Designing a minibinder against killer cell lectin-like receptor subfamily B member 1F

The target is killer cell lectin-like receptor subfamily B member 1F from Passeriformes.

Target sequence: MAENVINSDLNLPEPPRARLHTIPDGQGCPPPWKKHGRKCYFFSPERESKDWNASRAECTAMDSDLLVIDSKKELSYLLSQSIQNYYLLGLTRSPEEQKWKWINNVEHDPAMFHISGPYRDYQCTVIGYGEVQTAPCGGSTTTQNMCEKAATISNRHL

Starting binder sequence: MLELLSEEEIDRAIELLKERYDEVERRVERRGSATPAEARELAELRRLLARLGRFMFYPPSPEELREVAREVREFFERVAQ

Every structure here is a prediction, and every verdict on binding is computed from the modelled interface rather than measured.

1. The first candidate is D22H+G53E. Binder D22, in helix 1, hydrogen bonds to target Q84, and the backbone of G53, in helix 2, bonds to target Y86. The candidate ranks worse than the starting design. It has no reliably predicted position on the target. Glutamate may crowd the close approach that glycine allows, but either substitution could be responsible.

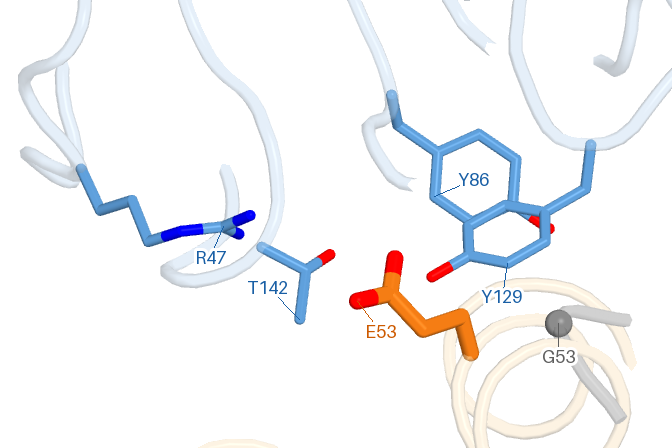
G53E with target R47, Y86, Y129 and T142, showing the old residue in gray, the new one in orange and target residues in blue. Only one of the repeated predictions is pictured each time, with dashes for its possible hydrogen bonds; the text goes by what most predictions agree on, which may be fewer bonds.

2. Y58D alters a binder loop tyrosine that lies against target G117, P118, Y119 and Y122 and hydrogen bonds to the backbone and side chain of target T134. It ranks worse than the start, and its placement is uncertain. Aspartate is short and charged, so it probably cannot cover the ring's surface or reach its partners.

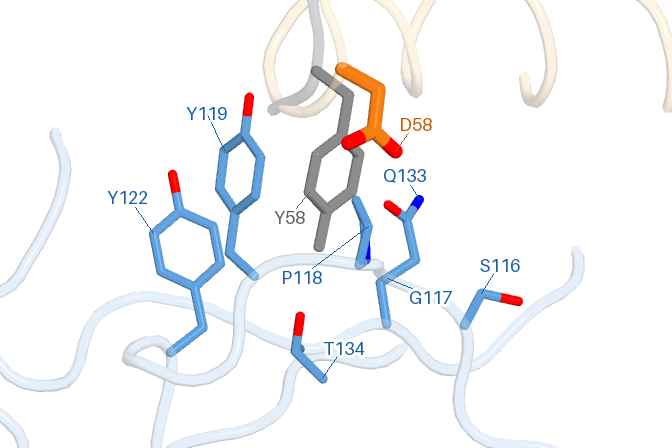
Y58D, laid onto the earlier design's pose, with target P118, Y119, Y122 and T134.

3. Y58H puts a different ring in place of the tyrosine that meets target Y119 and T134. The ranking is worse, with no dependable binding mode. Aromatic character alone seems insufficient, perhaps because histidine lacks tyrosine's size and far-reaching hydroxyl.

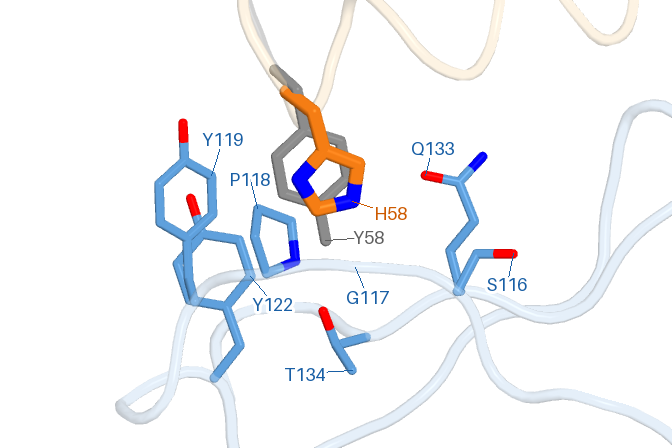
Y58H beside target P118, Y119, Y122 and T134.

4. F57M+Y58Q replaces that tyrosine and its neighbor F57, which rests against target Y86, V126 and A135. This pair ranks worse, and the prediction settles on no clear complex. Losing Y58 could account for the result, so it says little about methionine at 57.

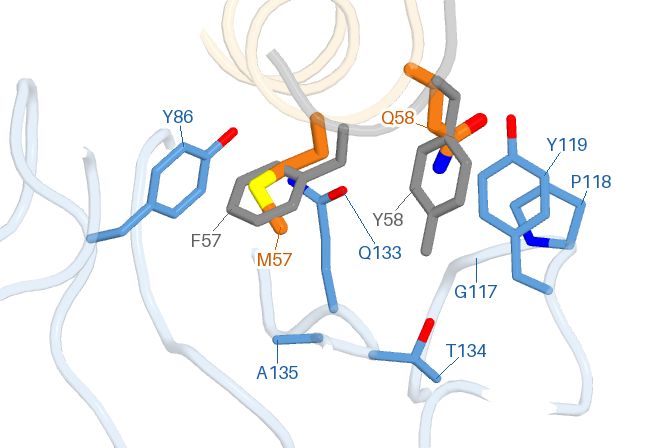
F57M+Y58Q among target Y86, P118, Y119, T134 and A135.

5. G53R+Y58H changes the glycine bonded to target Y86 and the tyrosine bonded to target T134. Against the start, it ranks worse. Its contacts cannot be read with confidence, and since Y58H is already unfavorable alone, the arginine's effect is unknown.

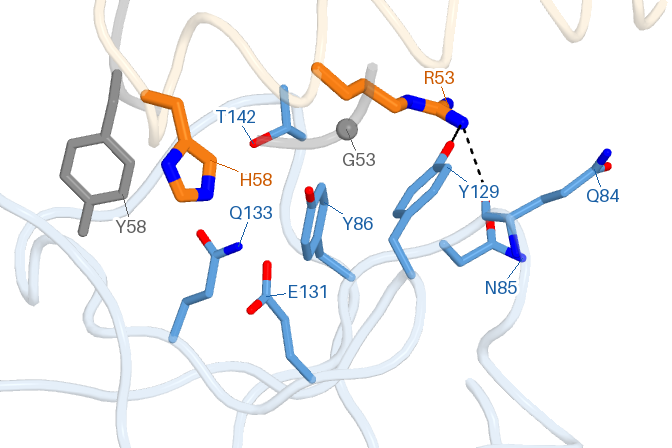
G53R+Y58H with target Y86, Y129, E131 and Q133.

6. K18R+R54Q alters both helices. Binder K18 touches target Q84, hydrogen bonds to its backbone and to target Y129, and sits near the like-charged target R47. Binder R54 forms a salt bridge with target E131 and a backbone hydrogen bond with target Y86. The candidate ranks worse and has no trustworthy placement. Neutral glutamine cannot keep the salt bridge, a plausible cost, though the bulkier arginine at 18 may also matter.

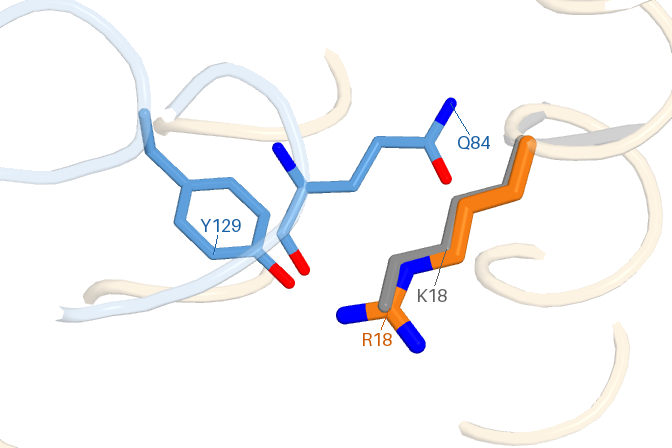
K18R, superimposed on the earlier design's pose, with target Q84 and Y129.

7. D22R+Y58E reverses the charge of the aspartate bonded to target Q84 and puts an acid in place of the ring beside target P118 and Y119. It ranks worse, leaving the start as the best design so far. No convincing complex emerges, and the missing tyrosine may again be explanation enough.

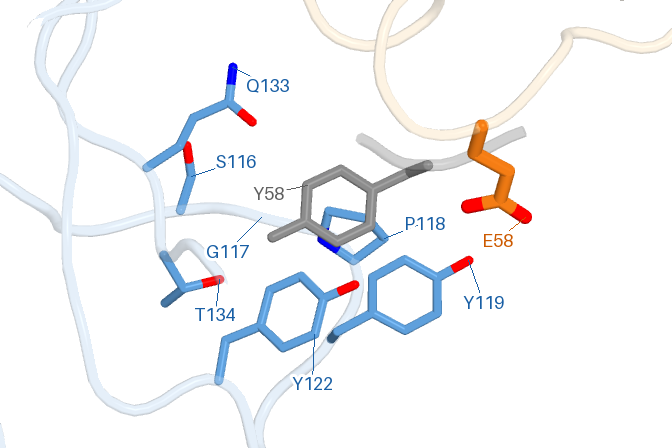
Y58E near target P118, Y119, Y122 and T134.

8. D22N+A50R changes the same aspartate at target Q84, along with a helix 2 alanine that touches target Y129. This candidate ranks far better, and both substitutions are carried forward. N22 keeps the bond to Q84, while R50 lies along target Y129 and E131 and hydrogen bonds to the Y129 backbone. A long, positive side chain plausibly suits this aromatic and acidic patch, although removing the charge at 22 could share the credit.

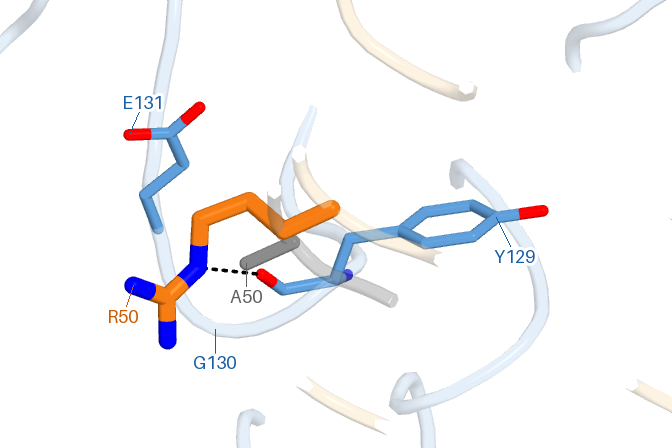
A50R beside target Y129, G130 and E131.

9. K18S+N22Q changes two binder residues that hydrogen bond to target Q84, at its backbone and side chain respectively. The result ranks worse than the best design so far. S18 still touches Q84 but bonds to its side chain, and Q22 finds no lasting partner. The grip on Q84 seems to depend on side chain length, though these two effects cannot be separated.

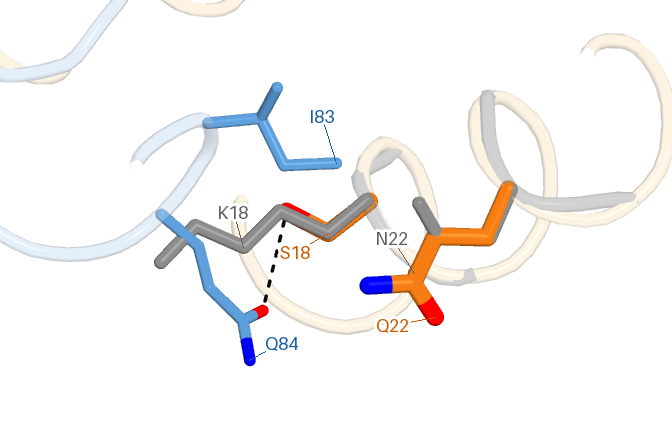
K18S+N22Q at target I83 and Q84, with the old binder laid onto the new pose.

10. I14L swaps a helix 1 isoleucine that only grazes target Y129 for its isomer. It ranks better and is kept. L14 makes similarly faint contact, so the contacts do not explain the gain. Leucine's greater preference for helices is one possible reason.

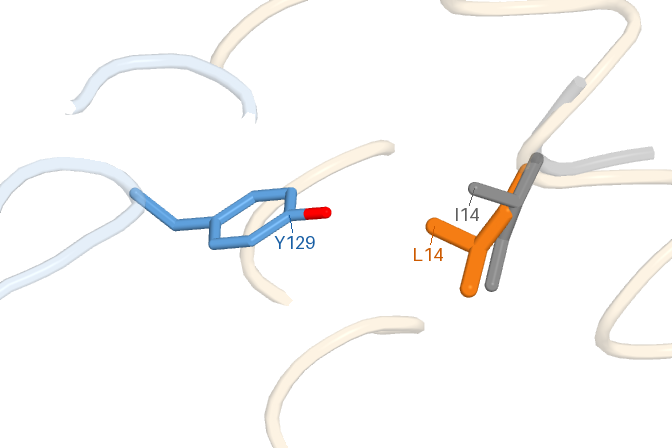
I14L with target Y129.

11. M56L+F57L changes the end of helix 2, where M56 touches target T142, and F57 meets target Y86, V126, A135 and P136 while its backbone bonds to target Y122. The pair ranks better and joins the best design so far. L56 reaches target Y86 as well as T142. L57 retains the Y86 contact and the Y122 bond, trading its other partners for target Q133, which binder Y58 now also touches and hydrogen bonds to. The leucines may let this segment seat more snugly, but neither is tested alone.

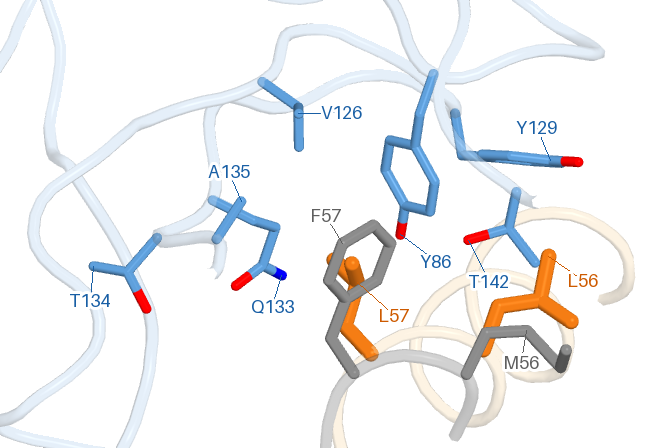
M56L+F57L among target Y86, V126, Q133, A135 and T142.

12. R50K exchanges the arginine lying against target Y129 and E131 for another positive residue. The ranking is essentially unchanged, and R50 stays. K50 contacts target G130 and E131, suggesting that either long, positive side chain can serve here.

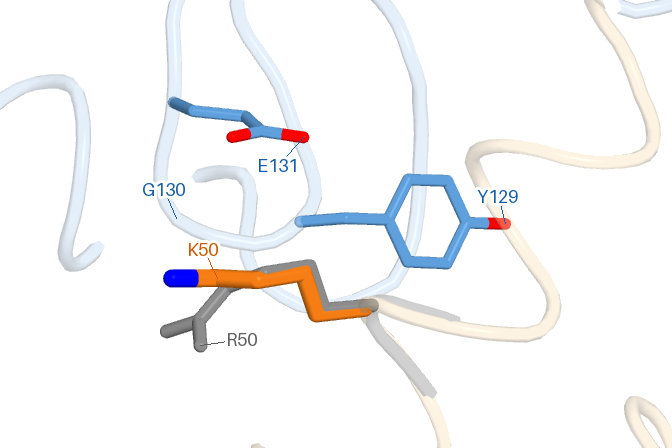
R50K next to target Y129, G130 and E131.

13. G53D+L57P replaces the glycine bonded to target Y86 and the leucine that contacts target Y86, Q133 and Y122. It ranks far worse, and the binder cannot be placed with confidence. Proline may distort the end of helix 2, and aspartate may force a charge into a tight space.

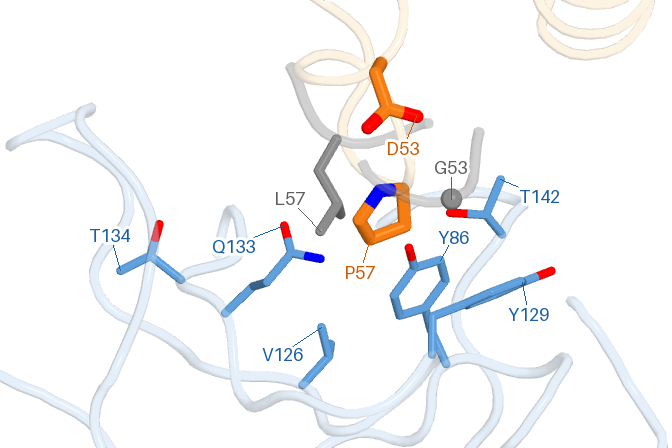
G53D+L57P with target Y86, V126, Y129 and Q133.

14. K18M removes the positive charge near target R47, along with the amine that bonds to the backbone of target Q84. This single substitution ranks far worse. M18 rests against target I83 and Q84 without a hydrogen bond. Binder N22 also loses its bond to Q84, and binder L56 its contact with target Y86. Lysine's bond apparently helps position the binder, outweighing any repulsion from R47.

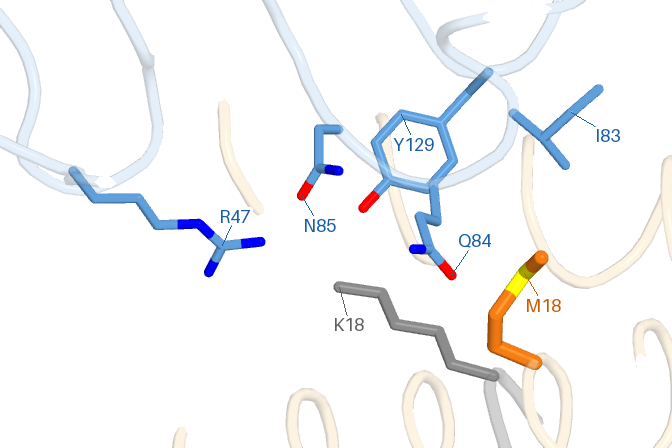
K18M among target R47, I83, Q84 and N85.

15. K18H+G53W introduces rings at the binder positions bonded to target Q84 and Y86. The candidate ranks far worse, with no reliable arrangement of the two chains. Histidine probably lacks lysine's reach, and tryptophan may not fit where glycine does; either could suffice.

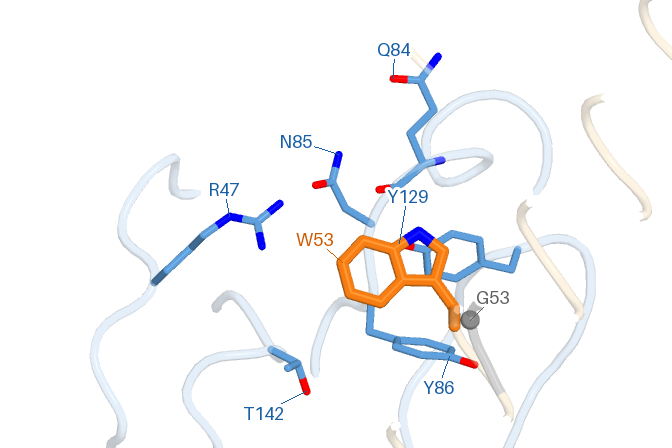
G53W, laid onto the earlier design's pose, with target Q84, N85, Y86 and Y129.

16. Y58A trims the tyrosine that now contacts target G117, P118, Y119, Y122 and Q133 and hydrogen bonds to target S116, Q133 and T134. It ranks worse than the best design so far. A58 touches only Y119, so the likely cost is the loss of both the ring's broad surface and its hydrogen bonds.

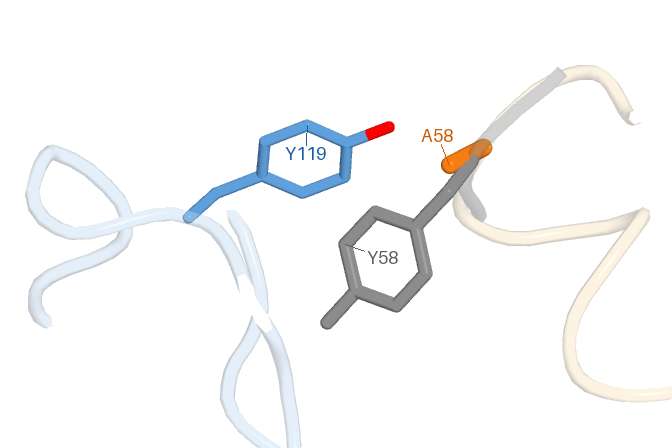
Y58A at target Y119, with the old binder laid onto the new pose.

The best design overall is candidate 11, which carries I14L+D22N+A50R+M56L+F57L. It ranks far better than the start, and its interface is predicted with confidence.

Final binder sequence: MLELLSEEEIDRALELLKERYNEVERRVERRGSATPAEARELAELRRLLRRLGRFLLYPPSPEELREVAREVREFFERVAQ

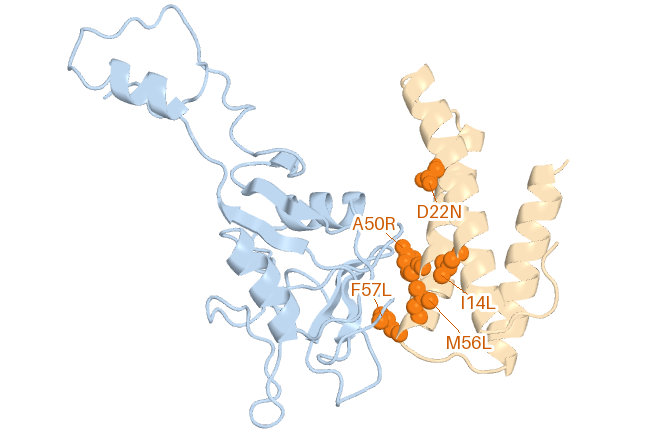
The whole final complex, with the target in pale blue, the binder in pale orange and side chains that differ from the start as orange spheres.

The predictions favor a binder with tyrosine at 58, covering the target loop around P118 and Y119 and bonding to Q133 and T134, and lysine at 18, reaching the backbone of target Q84. Single substitutions support both choices, as well as leucine at 14 and either arginine or lysine at 50, beside target E131. Support for the rest comes only from paired substitutions: asparagine at 22 for target Q84, glycine at 53 and leucines at 56 and 57 around target Y86, and arginine at 54 for the salt bridge with E131.

The predictions disfavor smaller or acidic replacements for binder Y58, and trading the amine of K18 for a nonpolar side chain, even with a like charge nearby. With less certainty, they also argue against bulk or charge at binder position 53, a neutral residue at 54 and proline at 57.